# Designing a minibinder for a Burkholderia helix-turn-helix protein

The target, a helix-turn-helix domain protein from Burkholderia: MHQMNRAEVSVSRDPVNFACENRTMTKVIRSSTSPQREFLLEALSTLGVTQETFAASIGTTRRTVENWMASPDSTASRKMPDMVWLFVDEILAPPAAEMSVPAGVSASQPQRRFLLDAMNLLGMSRVEFARRIGVPRRTLENWLADPGATEHRTLSELARRFVQLILLRAASVTRVDNLN

The starting binder, 69 residues long: SRRWRIMQRFRLFLVAYVDLLDRLAAVRRRKAESGGDGDDDDDEEEIEKLEKEIEELFKELKKLSKMLQ

Here is the predicted structure of the unmutated complex.
């Protein structure tokens, strides 16, 4: 797939000149600032929350957020997953309707049932859903695997919360449509 | 706008609140099923922590909800 698609999703594609997004621009950004650090700083400023509150709210640790924001030169620096980019974008998206808690879908369900119920409510295939939440299809398949299987992977709190946010926004849209 | 930013913060806290409520229910169910063996202290401590976090989020959500009206 195009290198541009990933870089453009990661906000580093904001410059009007695509030639400036080559590997040389990335290297300069890593030496002084990073696109993910700037993205998170803007998100924190917009939300008016501390790093600690933000981390807790999205279901991760303060250290993990610190590592995402660390200088590219630091050994603590960690690449921010695509899912985190999409989750923060979802939080920051313009509000269009009242949000509500969907009846009947609970994150306390076993993760396979939670994910299957979510895909069913959203009308999405596994391929579409994996793309929607920014994970490889294999990662989703591993979440759906039997708990005893070697490939089974535990659904993280962050992933669970992102899926719940998508469902909350979908429920709001459905209710608006039902009024018509 | 300022209303937009308030709604974004509301979304952030709401998703955390809903998840913590689900987790609290799960811990309470696990404690009830265990019958009060040696794990009770850890479960009670987690329940207390969750209840405190949920109460704080609820207060913030009420404040934000009032600002949106």
């Amino acid at each position: 797939m195009h290198q541009m698609n990933r870089a453009e999703v990661s906000v580093s594609r904001d410059p009007v000149n695509f030639a400036c997004e080559n590997r040389t621009m990335t290297k300069v950004i890593r030496s002084s600032t990073s696109p993910q650090r700037e993205f998170l700083l803007e998100a924190l400023s917009t939300l008016g929350v501390t790093q600690e509150t933000f981390a807790a709210s999205i279901g991760t640790t303060r250290r993990t957020v610190e590592n995402w924001m660390a200088s590219p030169d630091s050994t603590a620096s960690r690449k921010m997953p695509d899912m985190v980019w999409l989750f923060v974008d979802e939080i920051l998206a313009p509000p269009a309707a009242e949000m509500s808690v969907p009846a009947g879908v609970s994150a306390s369900q076993p993760q396979r049932r939670f994910l299957l119920d979510a895909m069913n409510l959203l009308g999405m295939s596994r391929v579409e859903f994996a793309r929607r939440i920014g994970v490889p299809r294999r990662t989703l398949e591993n979440w759906l695997a039997d708990p005893g299987a070697t490939e089974h992977r535990t659904l993280s709190e962050l992933a669970r919360r992102f899926v719940q946010l998508i469902l909350l926004r979908a429920a709001s849209v459905t209710r608006v449509d039902n009024l018509n | 706008s300022r209303r937009w930013r308030i709604m974004q913060r509301f979304r952030l806290f709401l998703v955390a609140y809903v998840d913590l409520l689900d987790r609290l229910a799960a811990v309470r169910r696990r404690k009830a099923e265990s019958g009060g063996d040696g794990d009770d202290d850890d479960d009670e401590e987690e329940i207390e922590k969750l209840e405190k976090e949920i109460e704080e989020l609820f207060k913030e959500l009420k404040k934000l909800s009032k600002m949106l009206q």

The binder's first helix lies across a site that includes the target's Thr46 to Val49, Thr53, Ser57, the stretch from Glu90 to Met99, and a helix carrying Arg160, Arg161, Leu165 and Arg169. All structures and binding outcomes here are computational estimates, with no measurements behind them. Substitutions are always in the binder, and each trial builds on, and is compared with, the current lead.

## Glutamate 46 to arginine

What does changing glutamate 46 to arginine do? The design ranks worse. Neither side chain, on the binder's second helix, makes a lasting contact with the target, so the contacts leave this unexplained.

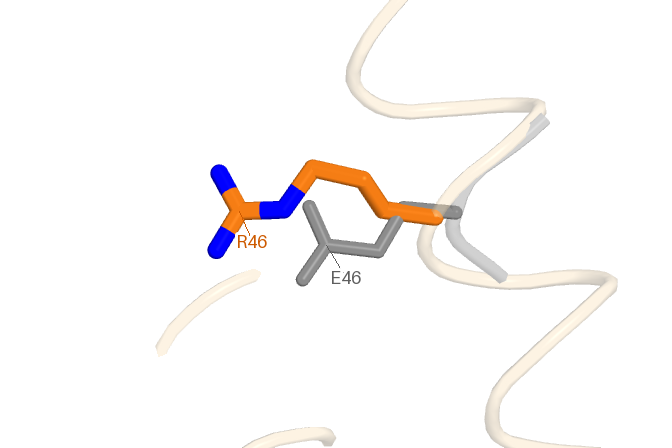
Glutamate 46 to arginine, with the old side chain gray and the new one orange; target residues, blue in close-ups, are too distant to appear. Each close-up shows one of several predicted models, with close polar atoms joined by dashes; the text follows the consensus of the predictions, so the two can differ.

## Substitutions at 9, 11, 18 and 19

How do arginine 9 to isoleucine, arginine 11 to alanine, valine 18 to phenylalanine and aspartate 19 to asparagine fare together? Computed binding falls sharply, and no reliable complex emerges. The original Arg9 hydrogen-bonds to the backbone of target Leu47, Arg11 to that of Glu90, Ile91, Ala93 and Pro94, and Asp19 forms salt bridges with Arg160 and Arg161. Val18 only grazes the target. Losing these polar anchors is a plausible cause, though no single substitution can be blamed.

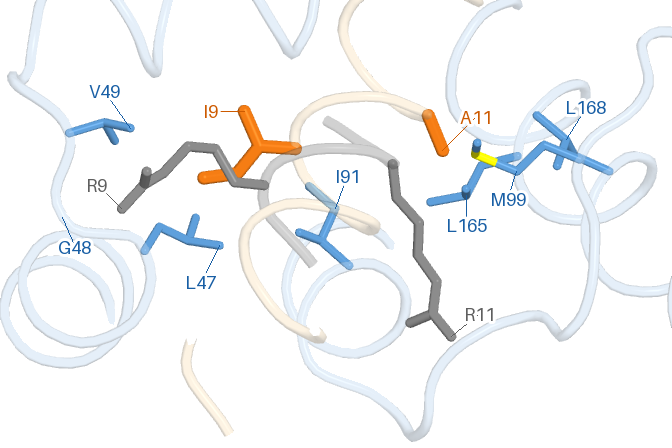
Arginine 11 to alanine and arginine 9 to isoleucine, with target Leu47, Val49, Ile91 and Leu165.

## Glutamine 8 to aspartate

What follows from glutamine 8 to aspartate? It is predicted to impair binding severely, leaving the binder's placement uncertain. Gln8 rests against target Leu92 and hydrogen-bonds to its backbone. A negative charge probably sits poorly among these nonpolar side chains and backbone carbonyls.

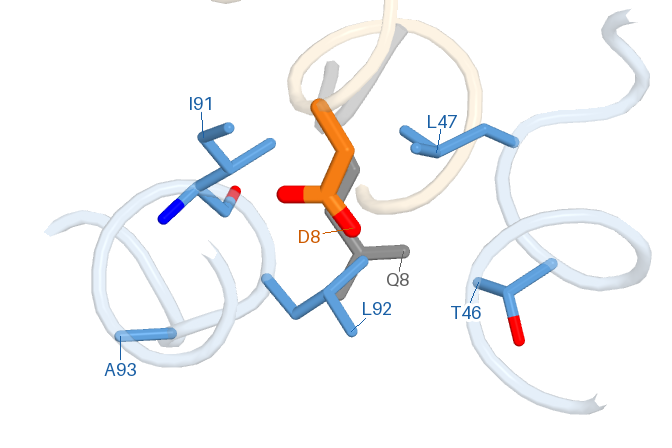
Glutamine 8 to aspartate, near target Leu47, Ile91 and Leu92.

## Glutamine 8 to alanine

And glutamine 8 to alanine? This ranks far better and becomes the current lead. Ala8 gives up the hydrogen bond but touches both Ile91 and Leu92 of the target. The binder's Trp4 now packs against Leu92 and bonds to its backbone, and Leu12 reaches target Leu47, although Arg11 loses its bond to Glu90. The small methyl group may let the helix settle more snugly.

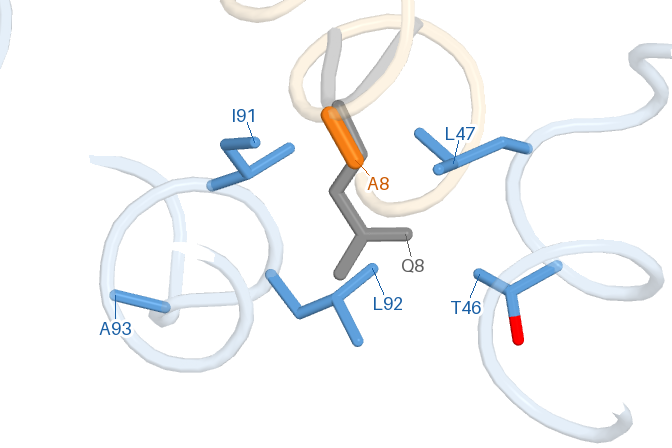
Glutamine 8 to alanine, beside target Ile91 and Leu92.

## Alanine 8 to isoleucine

What happens with alanine 8 to isoleucine? Computed binding goes down steeply. Ile8 adds target Thr46 and Leu47 to alanine's partners, and the binder's Arg5 and Arg11 gain backbone bonds, while Asp22 loses its bond to target Ala107. The extra bulk may shift the helix in this sequence, but the contacts offer no clear explanation.

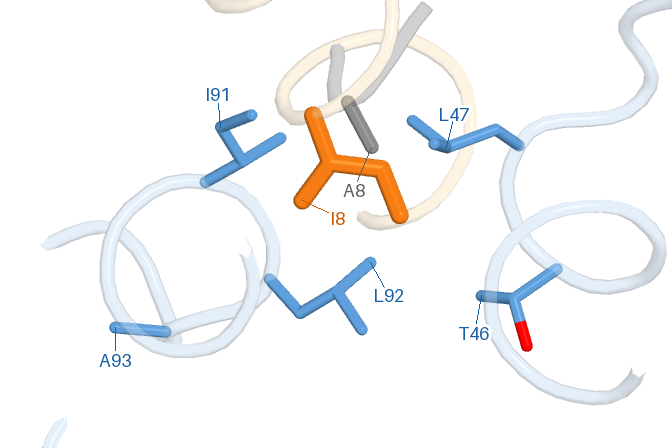
Alanine 8 to isoleucine, among target Thr46, Leu47, Ile91 and Leu92.

## Aspartate 22 to alanine

Does aspartate 22 to alanine make a difference? The ranking hardly moves, so the current lead stays. Asp22 hydrogen-bonds to target Ser106 and the Ala107 backbone, whereas alanine simply rests on Ala107 and Ser108. Those bonds appear dispensable.

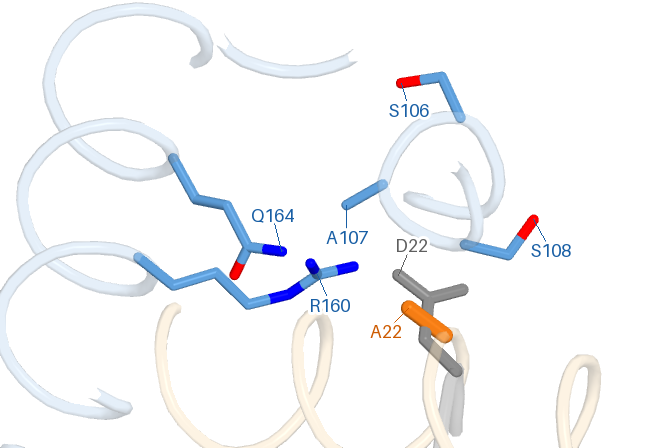
Aspartate 22 to alanine, by target Ser106, Ala107 and Ser108.

## Alanine 8 to tyrosine

How does alanine 8 to tyrosine compare? It is computed to be strongly unfavorable. Tyr8 leaves target Ile91, contacts Thr46 and Leu92, and bonds to the Leu92 backbone. The binder's Trp4 loses its hold on Leu92, suggesting that the ring displaces it, and new contacts from Arg5 do not compensate.

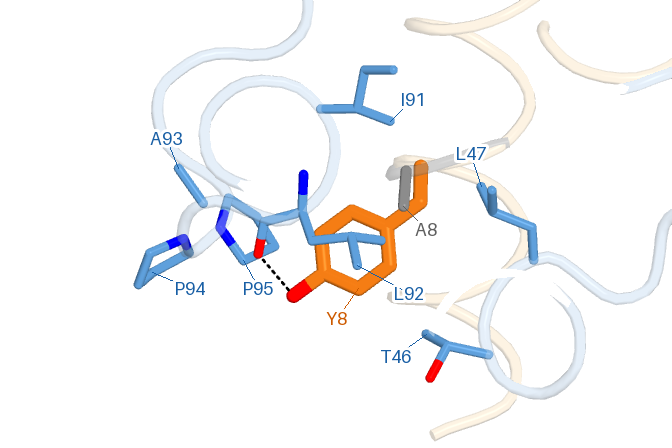
Alanine 8 to tyrosine, with target Thr46, Ile91 and Leu92.

## Phenylalanine 10 to tryptophan

What comes of phenylalanine 10 to tryptophan? Predicted binding is essentially unchanged, and the substitution is not kept. The larger ring turns a glancing touch on target Met99 into real packing, which seems to count for little.

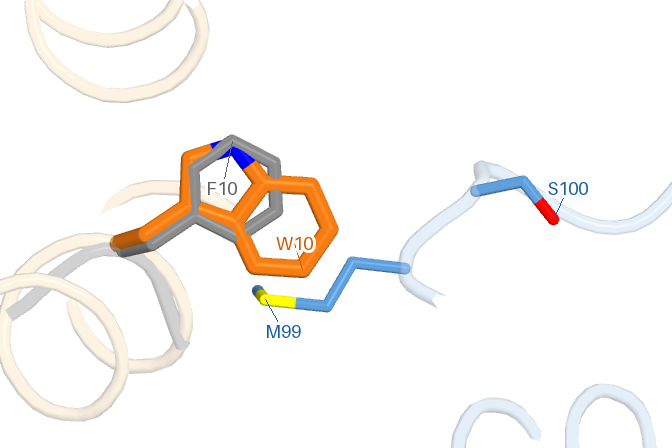
Phenylalanine 10 to tryptophan, near target Met99 and Ser100.

## Substitutions at 4, 5, 11 and 20

What about tryptophan 4 to phenylalanine, arginine 5 to histidine, arginine 11 to asparagine and leucine 20 to glutamate? The set ranks worse. Phe4 cannot donate tryptophan's hydrogen bond to target Leu92. The shorter Asn11 keeps the backbone bond to Ile91 but loses those to Ala93 and Pro94, along with a salt bridge to Glu98. Contacts at binder positions 5 and 20 stay the same, so 4 and 11 are the likelier causes.

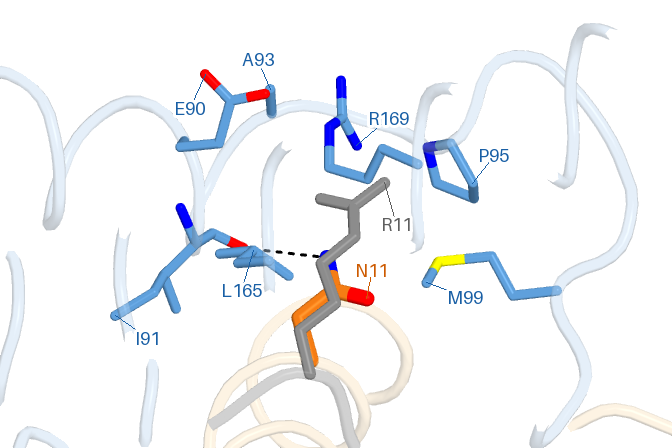
Arginine 11 to asparagine, with target Ile91, Ala93, Leu165 and Arg169.

## Methionine 7 to lysine

What is the effect of methionine 7 to lysine? Computed binding drops a long way. Met7 only brushes the target around Pro95, and lysine packs against that proline. Meanwhile the binder's Ala8 and Arg11 stop packing on target Ile91, and Arg11 loses its bond to Pro94. A positive charge one turn from Arg11 may unsettle it.

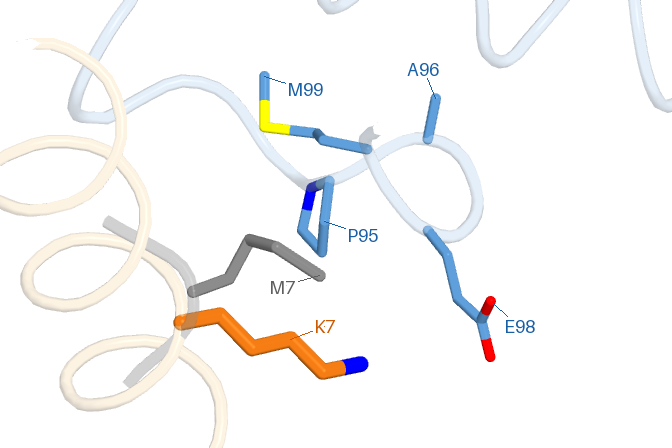
Methionine 7 to lysine, near target Pro95, Glu98 and Met99.

## Alanine 25 to lysine

Does alanine 25 to lysine alter anything? It ranks about level, and the current lead stands. That fits a position where neither residue stays in touch with the target.

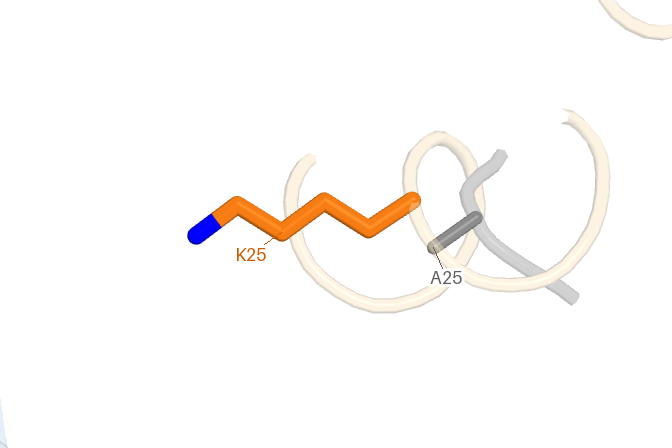
Alanine 25 to lysine, with no target residue near enough to show.

## Substitutions at 8, 22, 23 and 45

How do alanine 8 to isoleucine, aspartate 22 to alanine, arginine 23 to glutamine and glutamate 45 to lysine combine? They are predicted to improve binding, and all four enter the current lead. Ile8 now lies against target Leu47, Leu92 and Pro95, the binder's Trp4 leaves Leu92, and Ala22 rests on target Ala107. Gln23 replaces a salt bridge to target Glu157 with a hydrogen bond and removes a positive charge near Arg161, perhaps easing repulsion. Position 45 remains away from the interface.

No substitution can take the credit alone. Isoleucine by itself ranks far worse than alanine, so its effect seems to depend on the surrounding sequence.

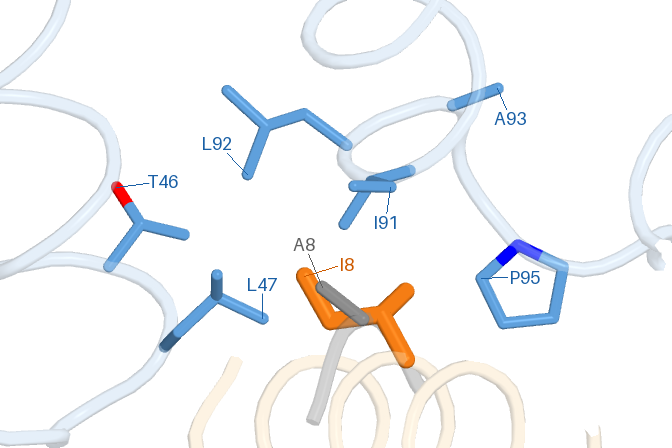
Alanine 8 to isoleucine, with target Leu47, Leu92 and Pro95.

## Substitutions at 4, 7, 14 and 23

What results from tryptophan 4 to tyrosine, methionine 7 to glutamate, leucine 14 to histidine and glutamine 23 to methionine? The design ranks far worse. Tyr4 gains a bond to the backbone of target Leu92 and His14 reaches Leu168, but Glu7 puts a charge against Pro95 and Met23 loses the bond to Glu157. The binder's Arg11 also leaves Leu168, and Phe13 leaves Ser57. These effects cannot be separated here.

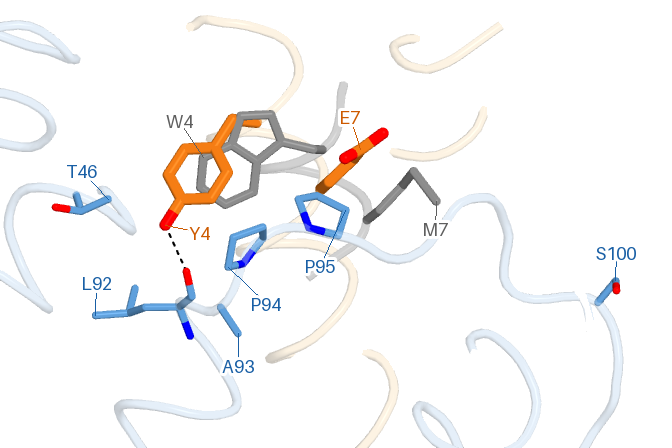
Tryptophan 4 to tyrosine and methionine 7 to glutamate, by target Leu92, Pro94 and Pro95.

## Substitutions at 11, 12, 23 and 53

Where do arginine 11 to aspartate, leucine 12 to tyrosine, glutamine 23 to lysine and glutamate 53 to methionine lead? They are computed to be highly unfavorable, with no dependable binding arrangement. Aspartate cannot donate Arg11's hydrogen bonds, tyrosine may crowd Leu12's place against target Ser57 and Ile91, and Lys23 restores a positive charge near Arg161. Any of these could contribute, while binder Glu53 has no lasting contact to lose.

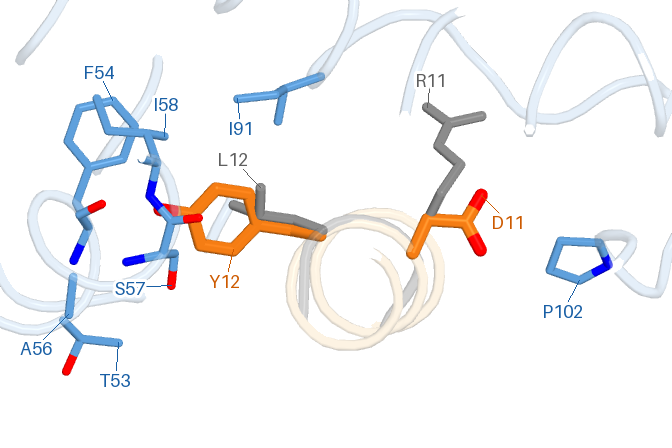
Arginine 11 to aspartate and leucine 12 to tyrosine, overlaid on the earlier design's pose near target Ser57, Ile58 and Ile91.

## Tryptophan 4 to tyrosine

What does tryptophan 4 to tyrosine do alone? Computed binding goes up, making this the current lead. Tyr4 keeps tryptophan's packing on target Thr46 and Pro95, adds Pro94, and hydrogen-bonds to the Leu92 backbone. The binder's Arg11 gains a bond to Glu90 and contact with Pro95. Tyrosine's hydroxyl appears well placed, and the drop in its earlier combination probably stems from the accompanying substitutions.

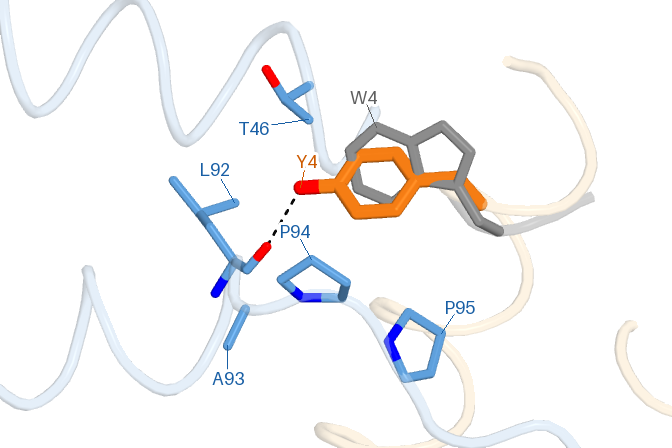
Tryptophan 4 to tyrosine, with target Thr46, Leu92, Pro94 and Pro95.

## What the predictions favor

The best design ranks far above the start, has a confidently predicted interface, and carries Tyr4, Ile8, Ala22, Gln23 and Lys45: SRRYRIMIRFRLFLVAYVDLLAQLAAVRRRKAESGGDGDDDDDEKEIEKLEKEIEELFKELKKLSKMLQ

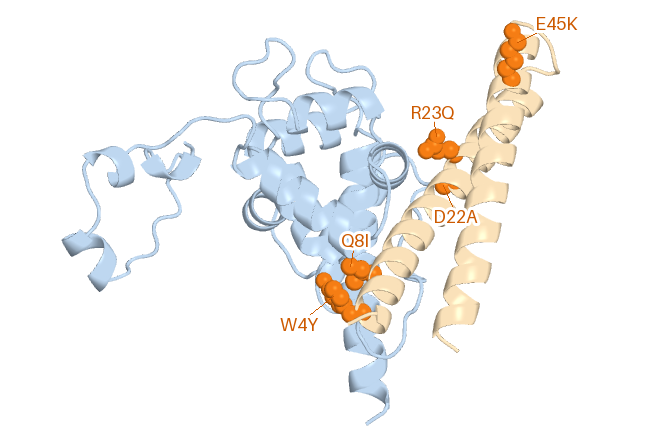
The final complex, with the target pale blue, the binder pale orange and side chains that differ from the start as orange spheres.

The predictions favor an aromatic hydrogen-bond donor at binder position 4, preferably tyrosine, facing the target's Leu92 to Pro95. Position 8 suits a nonpolar residue: alanine, or isoleucine only alongside its companion substitutions. Aspartate and tyrosine there are best avoided, as is lysine in place of Met7.

Arg11 appears to anchor the helix to the target's backbone around Ile91, with Arg9 bonding to Leu47 and Asp19 pairing with Arg160 and Arg161. Every variant replacing any of them ranks lower, though always with other substitutions present. The binder's Leu12, Phe13 and Val15 supply nonpolar packing between these anchors, and the neutral Gln23 bonds to target Glu157. Positions 10, 22 and 25 tolerate the substitutions tried, and added contact alone does not reliably improve predicted binding.